Interviewer: What is the target, and where does the binder sit?

Designer: It is 5-formyltetrahydrofolate cyclo-ligase from Bacteroidaceae. A 72-residue minibinder is modelled against a mostly helical surface that mixes hydrophobic and charged side chains. All structures and outcomes here are computed, not measured.

Interviewer: The target sequence is: MSQNNETKIDSYITALMTVYSPATNESDATHWFSTEDVYEAIKKIDPGTSVSLEDVYNSLLMGGFRFQPRPGTLGCEFRWMFKQK

The starting binder is: DLIRALRIFLRLVRRYRGRLSDEEFRFFRSVGRNILRILEREESGEEELSEPERELIVIFAYKLMRNFPSLI

This is the structural model for those sequences.
Amino acid sequence: MSQNNETKIDSYITALMTVYSPATNESDATHWFSTEDVYEAIKKIDPGTSVSLEDVYNSLLMGGFRFQPRPGTLGCEFRWMFKQK
Amino acid sequence: DLIRALRIFLRLVRRYRGRLSDEEFRFFRSVGRNILRILEREESGEEELSEPERELIVIFAYKLMRNFPSLI
Repeated sequence: MSQNNETKIDSYITALMTVYSPATNESDATHWFSTEDVYEAIKKIDPGTSVSLEDVYNSLLMGGFRFQPRPGTLGCEFRWMFKQK
Repeated sequence: DLIRALRIFLRLVRRYRGRLSDEEFRFFRSVGRNILRILEREESGEEELSEPERELIVIFAYKLMRNFPSLI
């Protein structure tokens, strides 16, 4: 079985979705993760993976998560809005 | 405790080696060892994880261990 980036990234995003659902607004969000936060965590645990930052971005987007400026950052930092189930 | 659970998990991966493909074995062993090392280093102060990193890694650890029984 060869590595498949699509299969691997889907597995990691599915894992996240067992704990988090997409937040629909800022008041629902319990956690704010950057695309880099997710990517770096995957790379730390699976450094041989060819999952890219773009793969993470696209998979979160396809999962229904919303990406927007973090409150209080003057629009300089974009984060994904997660709601803990 | 998650570190203890990962140590047990890695013993199970070795014990049930014959029921895993080479790719599955290397995947469970590699990812499991990496997570264990990271968490042990954080506990000892040799690794500094941001809160987001730590929460994500914990989720991945639980998912990894939960997936293993479904393969054997």

What is changing the binder's isoleucine 59 to valine likely to do to binding?

Designer: Likely enhance it, so this becomes the working design. On the binder's third helix, isoleucine touches target Ala15, Leu16, Val19 and Tyr20. Valine keeps Leu16 and Val19, and may fit more comfortably for being smaller.

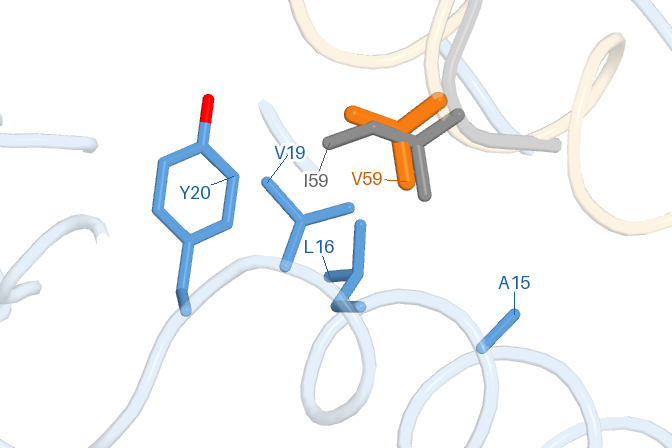
Isoleucine 59 to valine, with the old side chain gray, the new one orange, and target Ala15, Leu16, Val19 and Tyr20 blue. In every panel, a dashed line is a polar contact in that particular model; the description keeps to bonds found in a majority of the models.

Interviewer: Does valine 31 to phenylalanine, with phenylalanine 60 to methionine, reduce the binder's hold?

Designer: Yes, the predicted hold is greatly reduced. Val31, on the binder's second helix, meets target Ile45, while binder Phe60 spans target Tyr12, Ala15, Leu16, Ala41, Ile42 and Ile45. The variant cannot be placed reliably, and neither mutation can be blamed alone.

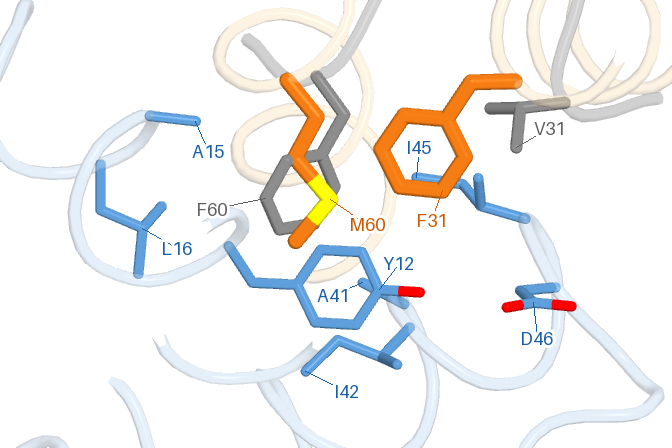
Valine 31 to phenylalanine and phenylalanine 60 to methionine, near target Tyr12, Leu16, Ile45 and Asp46.

Interviewer: Does isoleucine 57 to valine make a weaker binder?

Designer: Yes, it is predicted to be weaker. This third-helix isoleucine rests against target Ala41, Lys44 and Ile45. Trimming it may loosen that fit, though the variant's placement is uncertain.

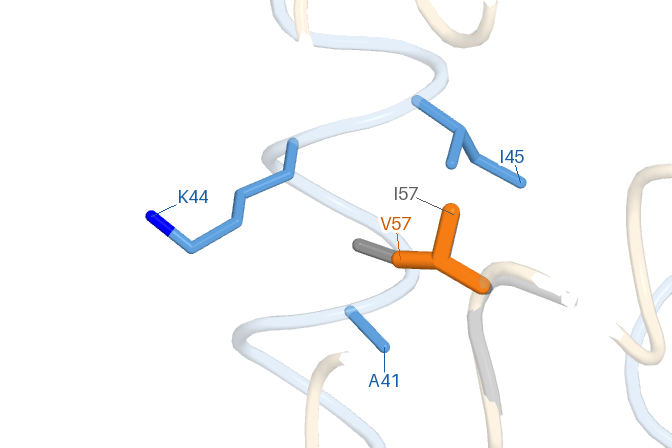
Isoleucine 57 to valine, beside target Ala41, Lys44 and Ile45.

Interviewer: What is phenylalanine 60 to leucine likely to do?

Designer: Likely nothing much, so phenylalanine stays. Leucine keeps only target Leu16 and Ile45, suggesting that the ring's wider reach is dispensable. Target Lys44 also switches its salt bridge from binder Glu47 to Glu53.

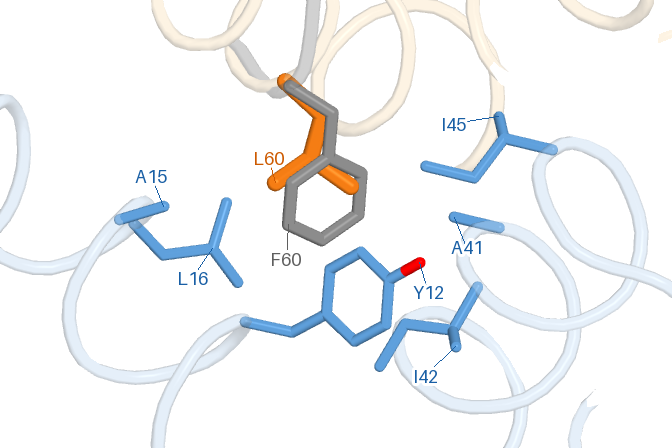
Phenylalanine 60 to leucine, among target Tyr12, Leu16, Ala41 and Ile45.

Interviewer: Does lysine 63 to glutamine loosen the hold?

Designer: No, the predicted hold becomes much firmer, and the working design takes this mutation. Both side chains reach from the third helix to target Ala15 and Thr18, but glutamine also hydrogen-bonds to Thr18. A neutral amide probably suits this uncharged spot better than a positive charge.

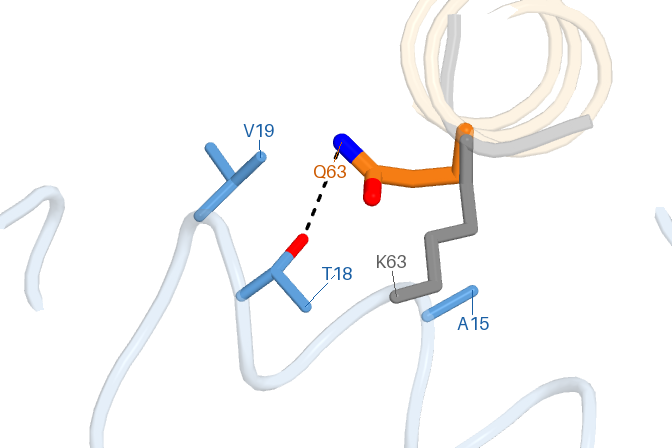
Lysine 63 to glutamine, beside target Ala15, Thr18 and Val19.

Interviewer: Is the binder weaker with isoleucine 57 to leucine?

Designer: Yes, far weaker in the prediction. Leucine only grazes target Ala41 and Ile45 and loses Lys44, while contacts with target Lys8 and Asp46 disappear elsewhere. The side chains are the same size, so where they branch seems to matter.

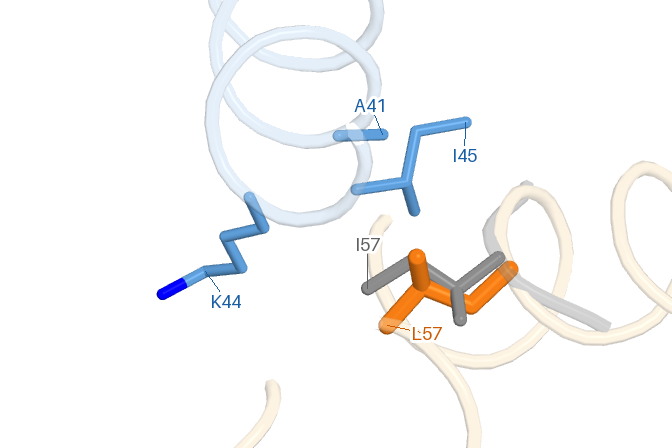
Isoleucine 57 to leucine, facing target Ala41, Lys44 and Ile45.

Interviewer: What should isoleucine 38 to glutamate plus phenylalanine 60 to isoleucine do to binding?

Designer: Likely diminish it sharply. Glutamate, on the second helix, touches target Lys44 as its predecessor does, without forming a salt bridge. Binder Ile60 keeps target Tyr12, Leu16 and Ile45 but loses Ala15, Ala41 and Ile42. Either mutation could be responsible.

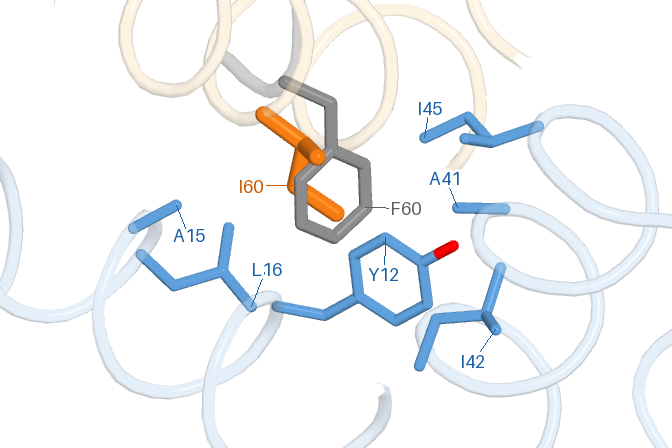
Phenylalanine 60 to isoleucine, among target Tyr12, Leu16, Ala41 and Ile45.

Interviewer: Does isoleucine 57 to phenylalanine reduce the hold?

Designer: Yes, the computed hold falls steeply. The ring still meets target Ala41, Lys44 and Ile45, but binder Leu49 leaves target Lys44, and binder Pro52 leaves target Asp37. The added bulk may push these neighbours away.

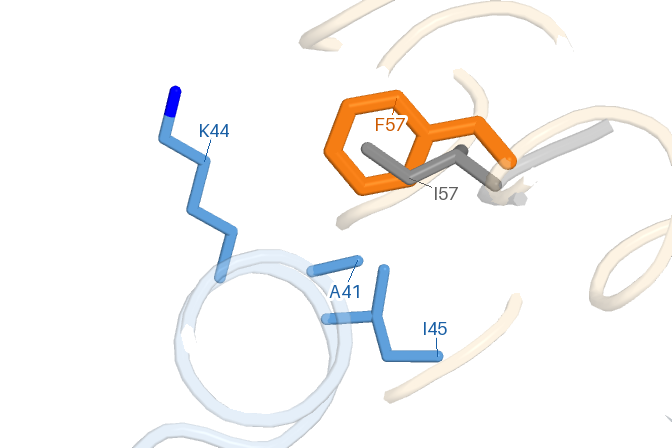
Isoleucine 57 to phenylalanine, beside target Ala41, Lys44 and Ile45.

Interviewer: With binder Gln63 now present, does isoleucine 57 to valine weaken binding?

Designer: Yes, it is again predicted to be weaker. Valine retains target Ala41 and Ile45 but misses Lys44. Isoleucine's length and branching both appear useful here.

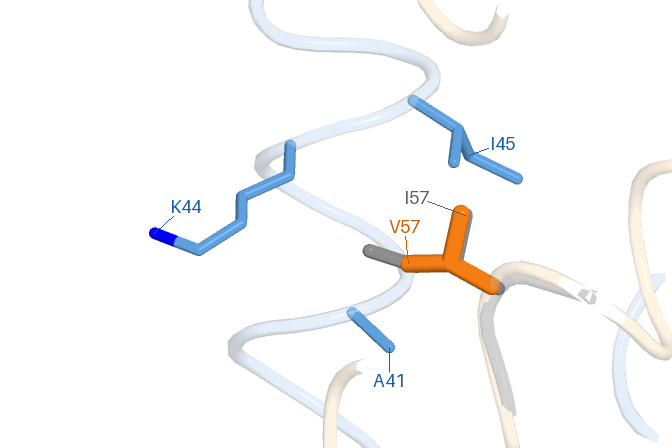
Isoleucine 57 to valine, facing target Ala41, Lys44 and Ile45.

Interviewer: How is glutamate 55 to asparagine likely to affect binding?

Designer: It likely diminishes it. This third-helix glutamate hydrogen-bonds to His31 on a target strand. Asparagine merely brushes target Tyr20, His31 and Phe33, and is probably too short to keep the bond.

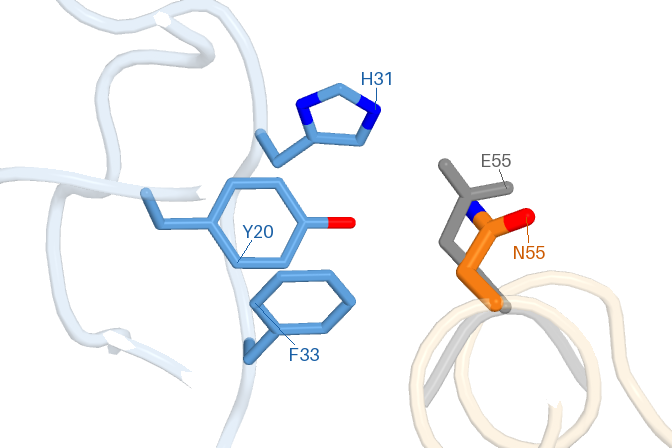
Glutamate 55 to asparagine, near target Tyr20, His31 and Phe33.

Interviewer: Do isoleucine 35 to histidine and glutamate 53 to tyrosine together loosen the hold?

Designer: Yes, the expected hold is far looser. Binder Ile35 lies against target Ile45, and binder Glu53 forms a salt bridge with target Lys44, despite sitting near the target's negative Glu40. With no dependable model of the variant, the cause stays unresolved.

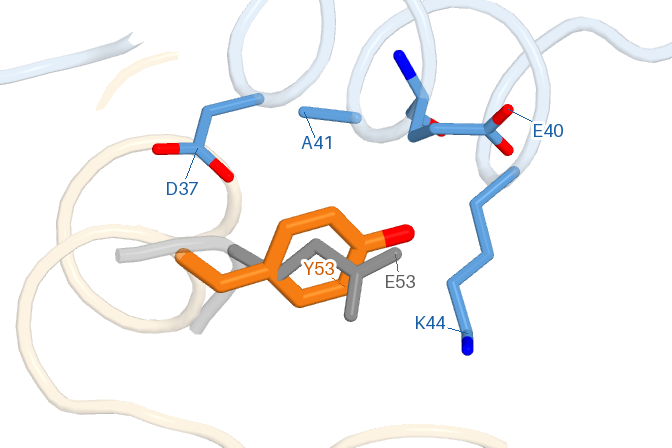
Glutamate 53 to tyrosine, near target Asp37, Glu40, Ala41 and Lys44.

Interviewer: Does proline 52 to leucine give a weaker binder?

Designer: Yes, much weaker as modelled. Proline, early in the third helix, touches target Phe33 and Asp37. Leucine adds Val38 and Ala41, but the binder shifts, and its Val31 and Asn34 lose their packing against target Ile45. The local gain seems to cost the wider fit.

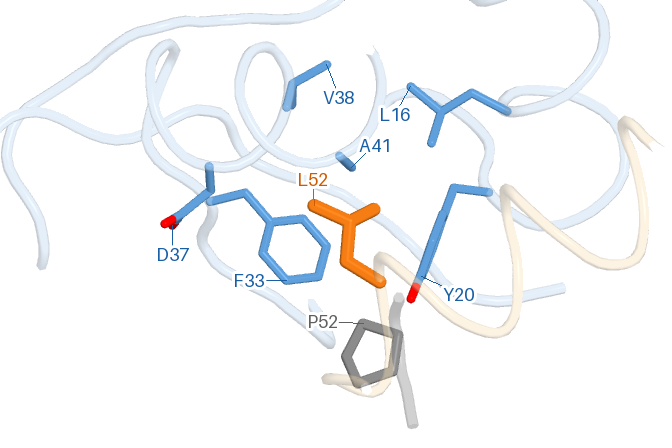
Proline 52 to leucine, with the old binder laid onto the new pose, near target Phe33, Asp37, Val38 and Ala41.

Interviewer: What is valine 31 to arginine likely to do?

Designer: Likely diminish binding. Arginine keeps valine's target partners, Ile45 and Asp46, adding a salt bridge to Asp46 and hydrogen bonds to Tyr12 and the Ile45 backbone. Binder Phe27 loses target Lys8, but the contacts do not clearly explain the decline.

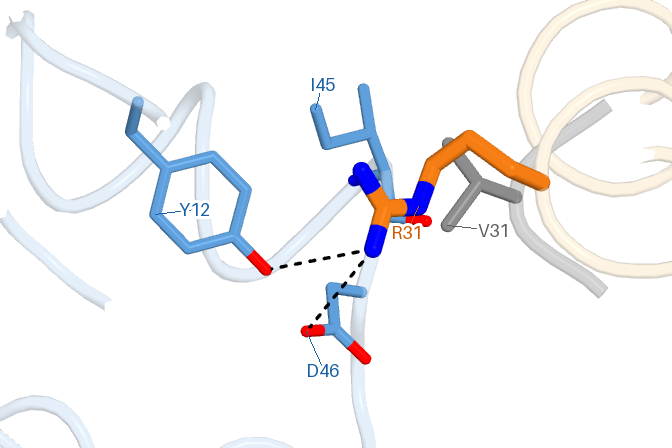
Valine 31 to arginine, beside target Tyr12, Ile45 and Asp46.

Interviewer: Does phenylalanine 60 to leucine, with isoleucine 72 to glutamine, reduce the hold?

Designer: No, the predicted hold is firmer, and both join the working design. Leucine again narrows the contact to target Leu16 and Ile45. Position 72, at the binder's tail, makes no lasting target contact either way. Leucine alone is about neutral in an earlier background, so neither mutation can take sole credit, and the contacts leave the gain unexplained.

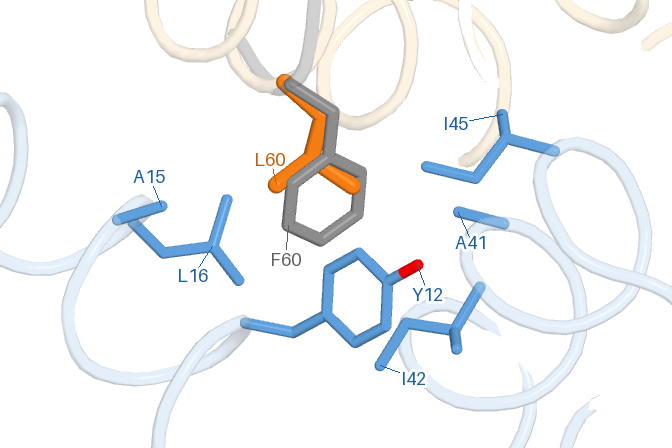
Phenylalanine 60 to leucine, facing target Tyr12, Leu16, Ala41 and Ile45.

Interviewer: Is the binder weaker with glutamate 23 to glutamine and isoleucine 57 to histidine?

Designer: Yes, it is predicted to be far weaker, with no trustworthy placement. Binder Glu23 has no stable target partner, whereas binder Ile57 sits against target Ala41, Lys44 and Ile45. Earlier variants make the histidine suspect, but this pair does not isolate it.

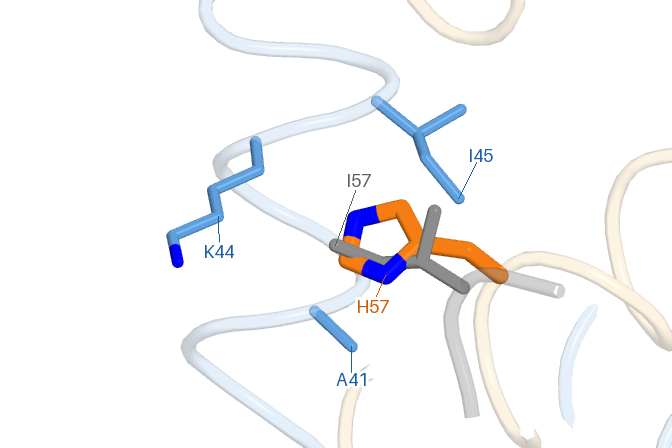
Isoleucine 57 to histidine, near target Ala41, Lys44 and Ile45.

Interviewer: What are glutamate 23 to serine and valine 59 to isoleucine likely to do?

Designer: Likely diminish binding greatly. Binder position 23 still lacks a steady contact, and isoleucine, like valine in the working design, touches target Leu16, Val19 and Tyr20. The result agrees with the earlier preference for valine, though serine may contribute.

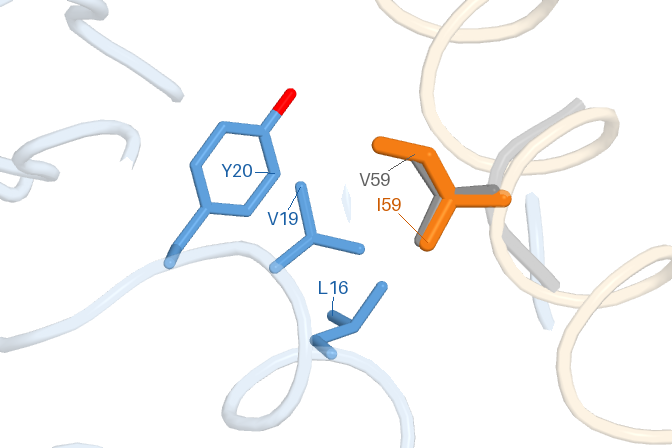
Valine 59 to isoleucine, beside target Leu16, Val19 and Tyr20.

Interviewer: Does leucine 64 to glutamine lessen the hold?

Designer: Yes, the modelled hold drops a long way. Leucine has no persistent target contact, and glutamine just skims target Tyr12. Binder Phe27 and Val31 lose target Lys8 and Asp46 respectively, so leucine may help position the binder's own helices.

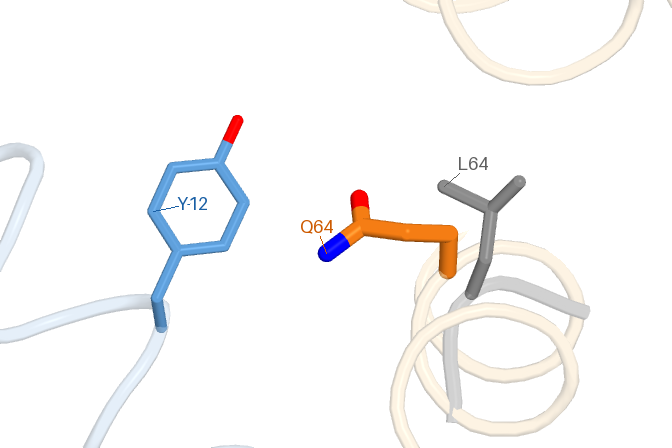
Leucine 64 to glutamine, near target Tyr12.

Interviewer: Does phenylalanine 27 to valine make a weaker binder?

Designer: Yes, weaker by prediction. The ring extends from the second helix to target Lys8. Valine makes no consistent contact, presumably because it is too short.

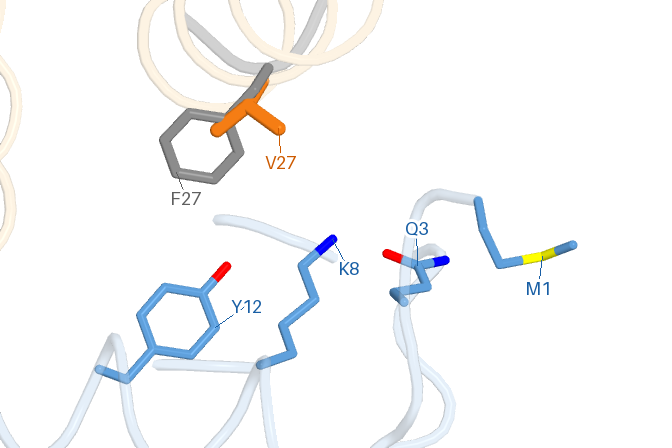
Phenylalanine 27 to valine, with target Met1, Gln3, Lys8 and Tyr12.

Interviewer: Which design is best overall?

Designer: The one carrying isoleucine 59 to valine, phenylalanine 60 to leucine, lysine 63 to glutamine and isoleucine 72 to glutamine. Its interface is confidently modelled, and its predicted binding is far better than at the start.

Its sequence is: DLIRALRIFLRLVRRYRGRLSDEEFRFFRSVGRNILRILEREESGEEELSEPERELIVVLAYQLMRNFPSLQ

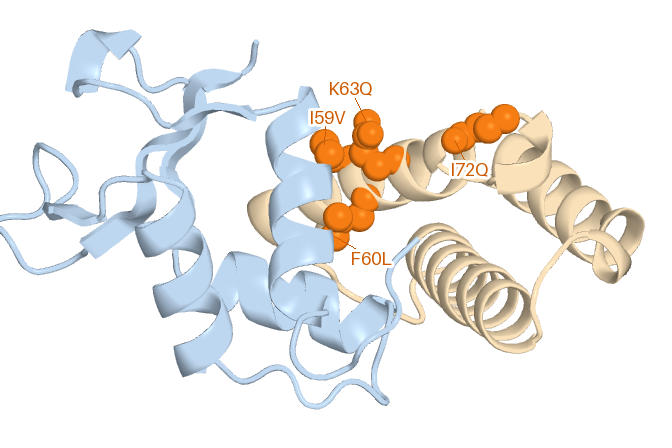
The whole final complex, with the target pale blue, the binder pale orange, and side chains that differ from the start as orange spheres.

Interviewer: What does this target want from a binder?

Designer: The predictions favor closely fitted aliphatic side chains over target Leu16, Val19, Ala41 and Ile45. The binder supplies Leu56, Ile57, a small Val59, and leucine or phenylalanine at 60, while its Val31, Asn34, Ile35 and Ile38 gather around target Ile45.

Around that core, they favor a neutral glutamine at 63 by target Thr18, although its hydrogen bond is absent from the final model. They also favor glutamate at 55 for target His31, a compact proline at 52, an aromatic ring at 27 and a supporting leucine at 64.

They argue against reshaping position 57, enlarging 31, 52 or 59, or shortening 27 or 55. On this surface, extra contacts alone do not ensure better predicted binding.